Biochemist: A tryptophan stands out at this site on the target, a DUF6415 family natural product biosynthesis protein from Streptomyces.

The target sequence is: MPLAVVPPLTPARVDAQLIRSTCERVIWQVTEAEATEYASTLDLLHGFIGLLLPTVSGRLRELRGEWAQTAGHVITRVEGALAVPEKEQGAEHLHDVAMLCRALLTLHELPAPAPAGA

The starting design, a 90-residue minibinder, is: MKKEIARKAREEYERAYRLVMKRKDLSEEEKKIKAAERAVLFAAEYILENSDNPEATKYAFKALKEAIENPTDTSLAILYFEQALKEIEK

In silico complex, binder last:
Amino acid sequence: MPLAVVPPLTPARVDAQLIRSTCERVIWQVTEAEATEYASTLDLLHGFIGLLLPTVSGRLRELRGEWAQTAGHVITRVEGALAVPEKEQGAEHLHDVAMLCRALLTLHELPAPAPAGA
Amino acid sequence: MKKEIARKAREEYERAYRLVMKRKDLSEEEKKIKAAERAVLFAAEYILENSDNPEATKYAFKALKEAIENPTDTSLAILYFEQALKEIEK
Repeated sequence: MPLAVVPPLTPARVDAQLIRSTCERVIWQVTEAEATEYASTLDLLHGFIGLLLPTVSGRLRELRGEWAQTAGHVITRVEGALAVPEKEQGAEHLHDVAMLCRALLTLHELPAPAPAGA
Repeated sequence: MKKEIARKAREEYERAYRLVMKRKDLSEEEKKIKAAERAVLFAAEYILENSDNPEATKYAFKALKEAIENPTDTSLAILYFEQALKEIEK
């Protein structure tokens, strides 16, 4: 059963653990050493953002208060980061994308304060 | 216990800060700015994910939002983070 825990149980939590660990690896465990993997790691983070952004954006229309205000700012920053041209995508850009992706994940995982999801 | 959440949030802050301060490609001033930004983001996110205290959650959202808006001047974000810790420790 070594691999069955991660992909076959895809209600959503599986992706969250991978997303979180990837973001944290970029941000704190491998600061200088991760430069050799920028392009592949950035592609992975873009994929994670592609999964999270539509969901967080959809919930923004249904939620209010501090979550919604915070989500609005994060989404704006994410959209700006996705628009950065490839030639400007260096180490600081990778760090920014990872920080924003983690913020999206946090917003995605928080309980809905207004429209009570569960 | 709820006070353990505050202690672990401080540990997240300190861990993130120390990792950035180990960067050799940044000046001392740049390291301090980035260290504070990353530390407050990680610690605020920890509070959001682990606390069910509504006031602490409010201030943790404000800290996160402020760090996103002002990544090079985190003084207000840190004040919100400290307030969130105070709410947890009440």

Structural biologist: All structures and binding outcomes here are computed, not measured. Each candidate is made from the best design so far, the incumbent, and compared with it. Mutations are always in the binder.

Biochemist: What happens with Arg23Ser+Leu41Arg?

Structural biologist: Predicted affinity falls sharply. In the starting design, loop residue Arg23 has no steady partner, while Leu41 on helix 2 lies against the target's Met99. A charge beside that nonpolar side chain may be costly, but the candidate has no reliable modelled placement, and either mutation could contribute.

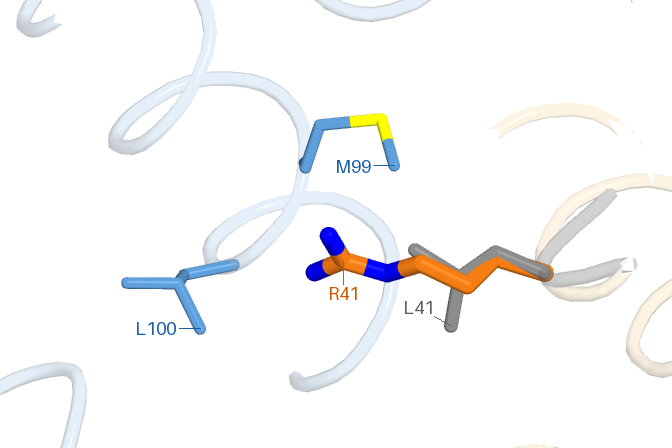
Leu41Arg is overlaid on the earlier pose, with the old side chain gray, the new one orange, and target Met99 and Leu100 blue. Here and below, any dashes link polar atoms that lie close in one sampled model; the discussion ignores those that don't recur across predictions.

Biochemist: What about Leu19Asn+Phe61Leu?

Structural biologist: That pair is predicted to stabilize the complex, and both mutations enter the incumbent. On helix 1, Asn19 still rests against the target's Trp28 and adds a hydrogen bond to its backbone, which a leucine side chain cannot make. On helix 3, Leu61 keeps phenylalanine's contacts with target Glu66, Trp67, Thr70 and Leu110. Binder Glu49 also gains a salt bridge to target Arg102. Neither mutation can be credited alone.

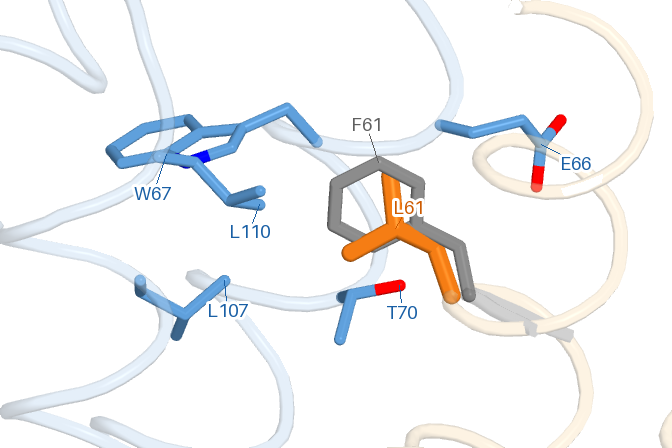
Phe61Leu is shown among target Glu66, Trp67, Thr70, Leu107 and Leu110.

Biochemist: How does Ile68Glu fare?

Structural biologist: It is predicted to destabilize the complex greatly. Ile68 on helix 3 fits against target His73, Val74 and Arg77, with a backbone hydrogen bond to the arginine. With glutamate, no dependable arrangement emerges. This patch probably needs a nonpolar partner despite the nearby positive charge.

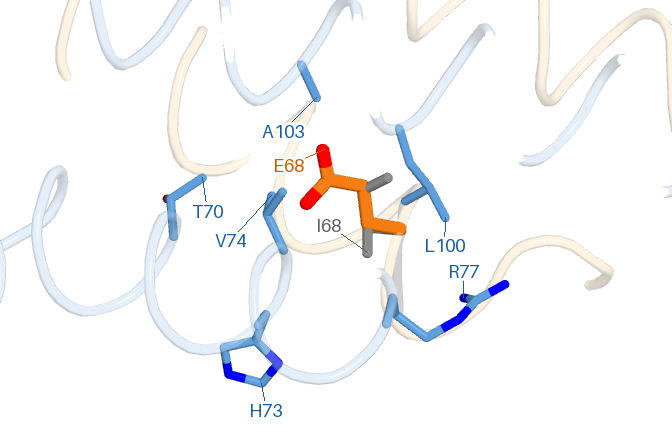
Ile68Glu is overlaid on the earlier pose near target His73, Val74 and Arg77.

Biochemist: And Arg15Glu+Lys65Val?

Structural biologist: Predicted affinity falls steeply. Arg15 on helix 1 lies against target Trp28, which glutamate hardly reaches. On helix 3, Val65 still touches target Thr70 and His73 but cannot reproduce lysine's salt bridge to Glu66 or hydrogen bond to Gln69. Binder Asn19 and Leu61 lose hydrogen bonds too, so the damage may be spread across both helices.

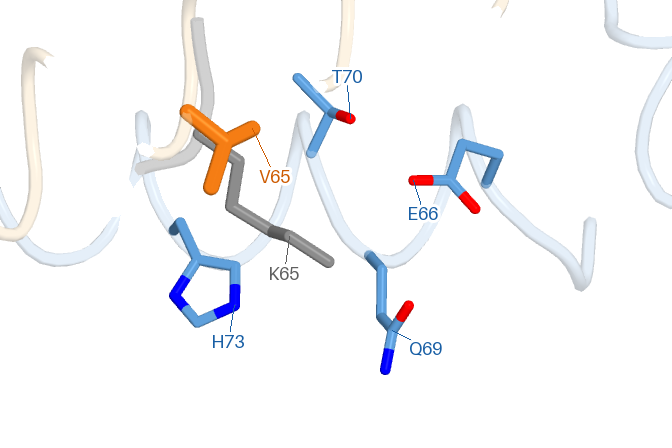
Lys65Val appears beside target Glu66, Gln69, Thr70 and His73.

Biochemist: What does Asn19Glu+Arg23Glu do?

Structural biologist: It is predicted to destabilize the complex severely. Glu19 stays against target Trp28 but loses the backbone hydrogen bond. In this incumbent, Arg23 forms a salt bridge with target Glu92 and a hydrogen bond with His95, whereas Glu23 only grazes Val30 and Thr31. Both mutations replace a hydrogen-bond donor with an acid, which plausibly suits neither spot.

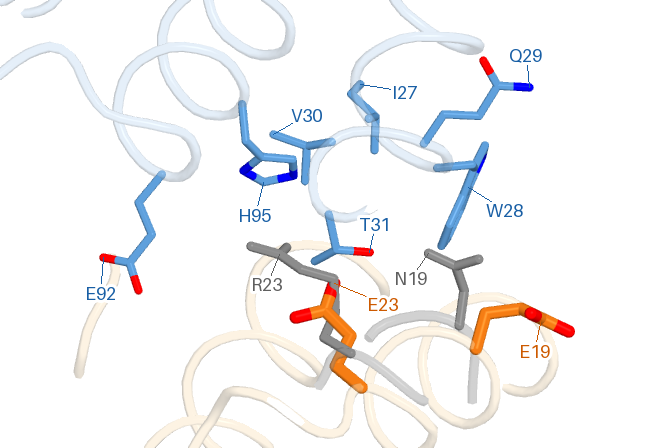
Asn19Glu+Arg23Glu is shown with target Trp28, Val30, Thr31, Glu92 and His95.

Biochemist: What about Arg23Ser by itself?

Structural biologist: Predicted affinity falls. Serine gives up the contacts with target Glu92 and His95 and merely brushes Val30. Binder Asn19 loses its hydrogen bond, and binder Arg38 lets go of target Asp96 and Met99. Arginine's reach and charge seem to steady this whole region.

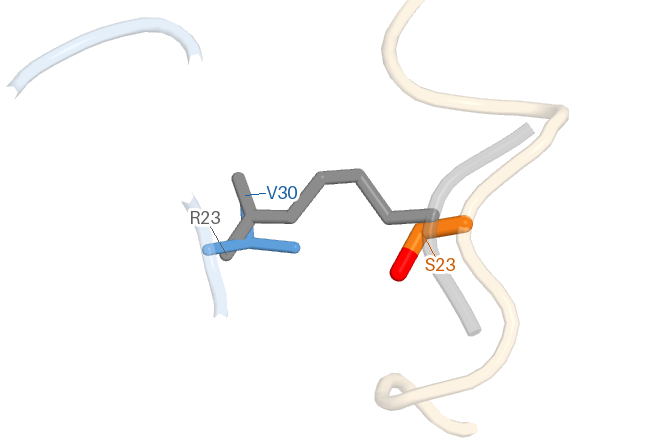
Arg23Ser is shown near target Val30, with the old binder overlaid on the new pose.

Biochemist: How does Lys58Met+Leu61Glu compare?

Structural biologist: There is a large fall in predicted affinity. Lys58 on helix 3 only skims target Glu66, and methionine finds no lasting partner. Glu61 retains just Trp67 from leucine's target contacts, while binder Leu48 parts from target Thr106 and Leu110. An acid in a largely nonpolar patch beside Glu66 is the likely problem, though this pair does not isolate it.

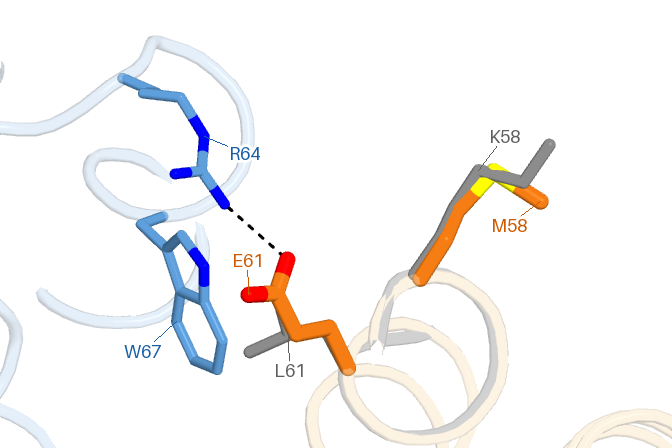
Lys58Met+Leu61Glu is shown near target Arg64 and Trp67, with the old binder overlaid on the new pose.

Biochemist: And Lys58Asn?

Structural biologist: Predicted affinity is about unchanged, so the incumbent stays. Both side chains scarcely meet target Glu66, suggesting that position 58 contributes little and strengthening the suspicion about Glu61.

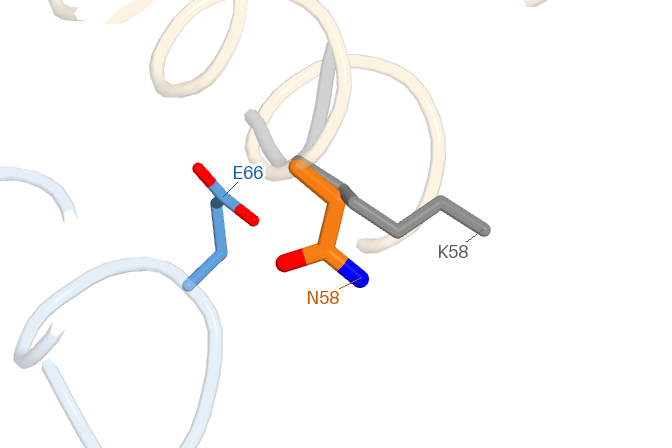
Lys58Asn appears beside target Glu66.

Biochemist: What comes of Lys65Gln?

Structural biologist: The mutation is predicted to destabilize the complex. Glutamine preserves the packing against target Gln69, Thr70 and His73, but loses the Glu66 salt bridge and Gln69 hydrogen bond. Valine lacks those too, so lysine's charged tip appears to matter.

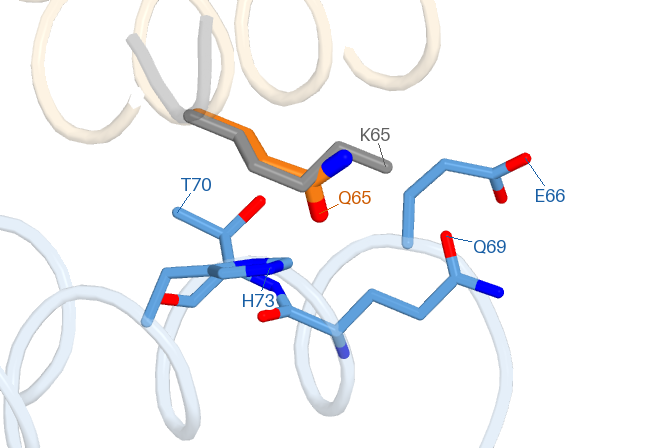
Lys65Gln is shown with target Glu66, Gln69, Thr70 and His73.

Biochemist: How about Asn19Tyr+Glu45Ala?

Structural biologist: Predicted affinity falls. Tyr19 touches target Trp28 without bonding to its backbone. On helix 2, Ala45 loses glutamate's salt bridge to target Arg102 and barely reaches it. Binder Arg38 also loses its hydrogen bond to target His95. Any of these polar losses could contribute.

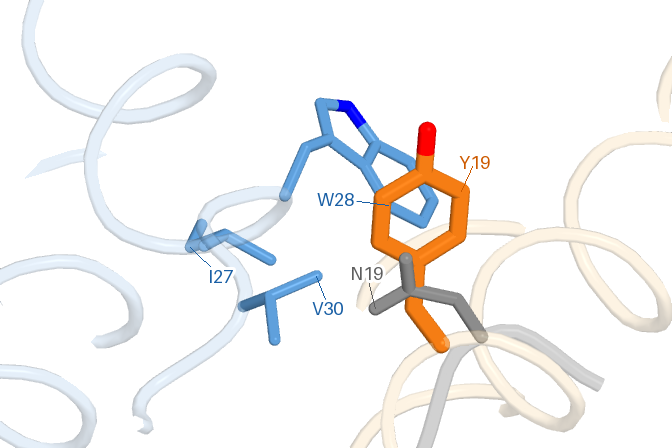
Asn19Tyr appears beside target Ile27, Trp28 and Val30.

Biochemist: What does Leu41Ile do?

Structural biologist: Predicted affinity rises, and Ile41 joins Asn19 and Leu61 in the incumbent. Both isomers lie against target Met99. Binder Glu37 gains a salt bridge to target Arg77, but some like charges draw closer and other contacts vanish, including the bridge from binder Glu49 to target Arg102. Isoleucine's branching near the backbone may adjust the fit, but the contacts do not clearly explain the gain.

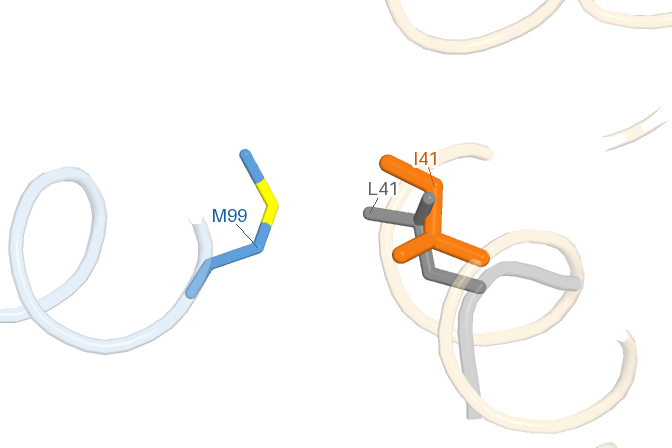
Leu41Ile is shown against target Met99.

Biochemist: And Asn19Pro+Leu48Gln?

Structural biologist: Together they are predicted to destabilize the complex greatly, leaving no trustworthy placement. Proline cannot donate asparagine's hydrogen bond to target Trp28 and may distort helix 1. Glutamine puts a polar group on helix 2 where Leu48 covers target Thr106 and Leu110. Either could be responsible.

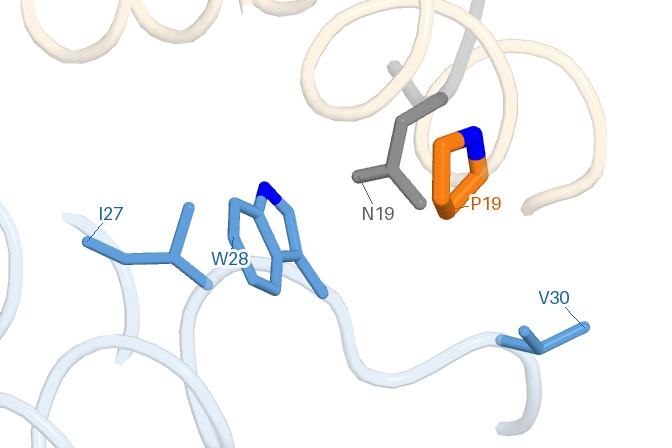
Asn19Pro is shown near target Ile27, Trp28 and Val30.

Biochemist: How does Glu45Met fare?

Structural biologist: Predicted affinity holds about level, and Glu45 stays. Methionine trades the salt bridge to target Arg102 for packing against Arg102 and Ala103, while binder Glu49 picks up a bridge to that arginine. Those gains may offset the losses, which include binder Asn19's hydrogen bond.

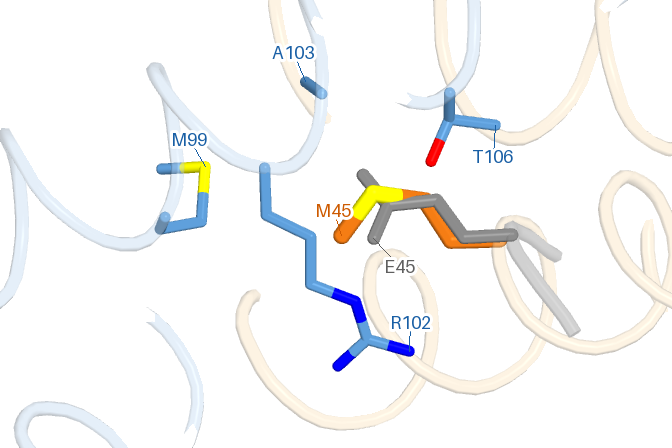
Glu45Met appears among target Met99, Arg102, Ala103 and Thr106.

Biochemist: What about Arg15Met+Arg23Lys?

Structural biologist: Predicted affinity falls sharply. Met15 still meets target Trp28, and Lys23 keeps the salt bridge to target Glu92, though it loses His95. Arginine's flat, charged end may suit those rings better, but such modest contact changes do not account for the size of the fall.

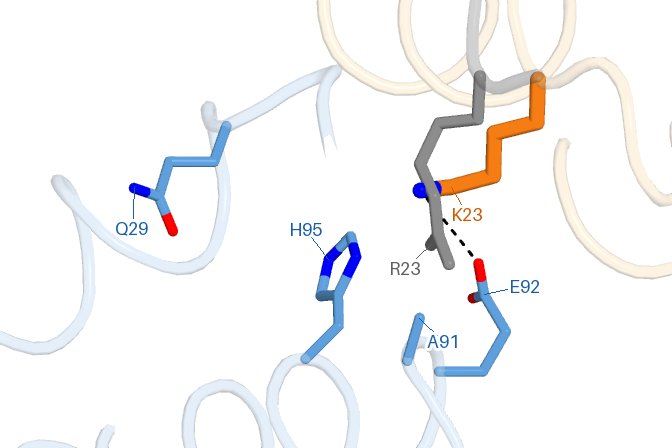
Arg23Lys is shown with target Gln29, Ala91, Glu92 and His95.

Biochemist: And Lys22Arg?

Structural biologist: Predicted affinity hardly moves, so the incumbent remains. Lys22 on helix 1 touches target Val30, whereas arginine has no consistent partner. Binder Leu26 gains contact with target Glu92, so the loss may be minor or compensated.

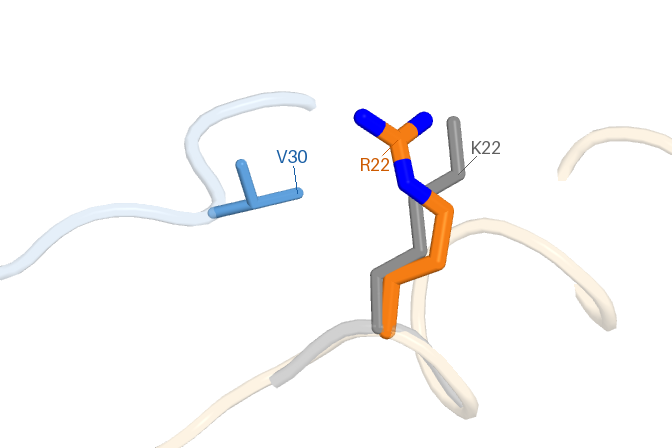
Lys22Arg appears near target Val30.

Biochemist: What happens with Phe42Ala+Thr57Lys?

Structural biologist: The complex is predicted to be about as stable, and neither mutation is kept. On helix 2, alanine gives up phenylalanine's packing against target Ile27, Trp28 and Met99. Position 57 on helix 3 goes from brushing target Leu110 to brushing Pro111. New contacts from binder Glu45 to target Arg102 and Ala103, and from binder Ile68 to target Met99, may make up for the missing ring.

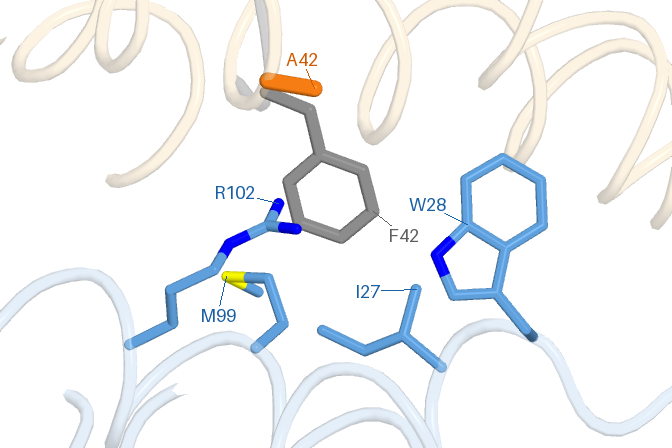
Phe42Ala is shown among target Ile27, Trp28, Met99 and Arg102.

Biochemist: How does Ala16Lys+Ile68Leu compare?

Structural biologist: This candidate is predicted to destabilize the complex. Lys16 on helix 1 keeps alanine's contact with target Trp28 and adds hydrogen bonds to His95 and the Ile27 backbone, but binder Arg23 loses its contact with that histidine. Leu68 keeps the backbone hydrogen bond to target Arg77 while no longer packing against it. Lysine may compete with Arg23, or leucine may fit less well.

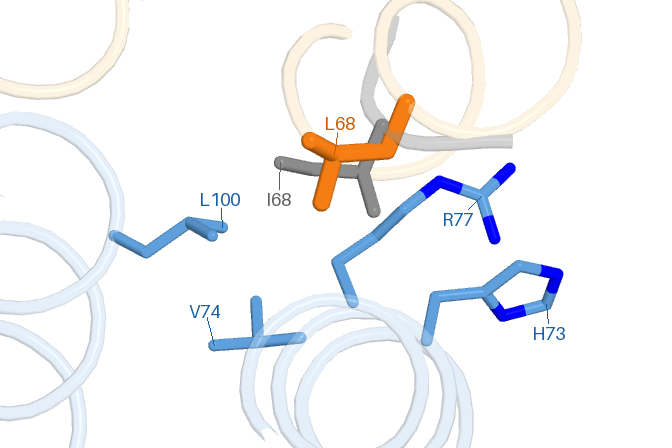
Ile68Leu appears beside target His73, Val74, Arg77 and Leu100.

Biochemist: What about Lys34Asn?

Structural biologist: Predicted affinity is much the same, and Lys34 stays. This helix 2 lysine forms salt bridges to target Glu92 and Asp96 but sits near the positive Arg77. Asparagine offers just a hydrogen bond to Glu92, so reduced repulsion may balance reduced attraction.

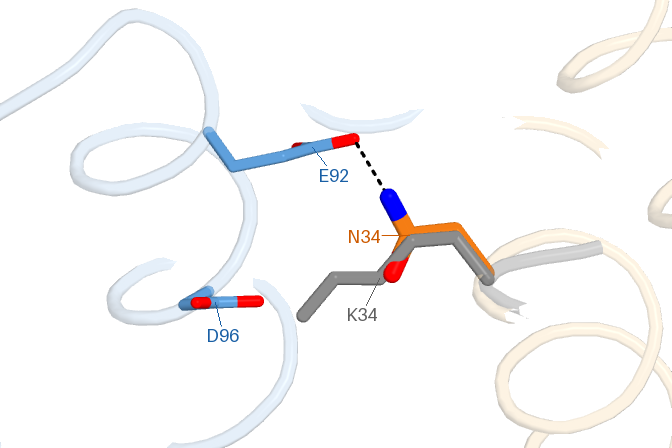
Lys34Asn is shown with target Glu92 and Asp96.

Biochemist: And Asp25Arg?

Structural biologist: It leaves predicted affinity essentially unchanged and is not kept. This loop residue exchanges a like-charge encounter with target Glu92 for a salt bridge to target Glu32. That looks favorable, but a charge pair on a loop may be worth little in water.

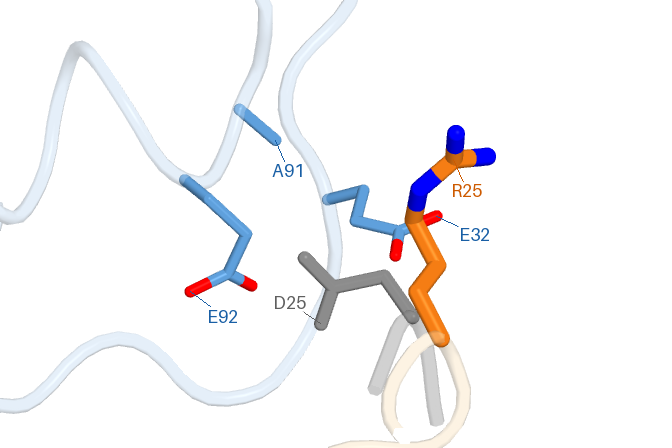
Asp25Arg appears near target Glu32, Ala91 and Glu92.

Biochemist: Which design comes out best overall?

Structural biologist: The one carrying Leu19Asn+Leu41Ile+Phe61Leu. Its predicted affinity is far above the starting design's, and its interface is modelled with confidence.

Its sequence is: MKKEIARKAREEYERAYRNVMKRKDLSEEEKKIKAAERAVIFAAEYILENSDNPEATKYALKALKEAIENPTDTSLAILYFEQALKEIEK

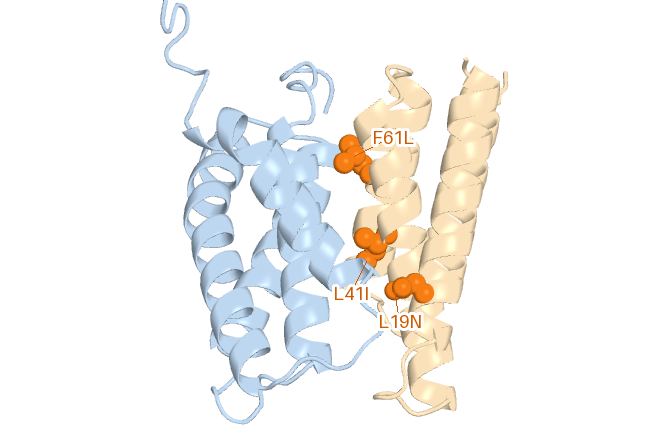
The final complex shows the target in pale blue and the binder in pale orange, with Leu19Asn, Leu41Ile and Phe61Leu as orange spheres.

Biochemist: So what does this target want from a binder?

Structural biologist: The predictions favor aliphatic side chains on helices 2 and 3: Ile41 against target Met99, Leu61 against Trp67 and Leu110, Ile68 against His73 and Val74, and probably Leu48 against Thr106 and Leu110. Around these, they favor specific polar partners: binder Arg23 for target Glu92 and His95, Lys65 for target Glu66 and Gln69, and Asn19 and Arg15 for target Trp28. The evidence for binder positions 15, 19, 48 and 61 comes only from paired mutations.

Binder positions 22, 25, 34 and 58 appear tolerant, as does 45 toward methionine. The predictions argue against putting charged or polar groups at the aliphatic positions, removing the positive charge at 23 or 65, or placing acids or proline beside target Trp28.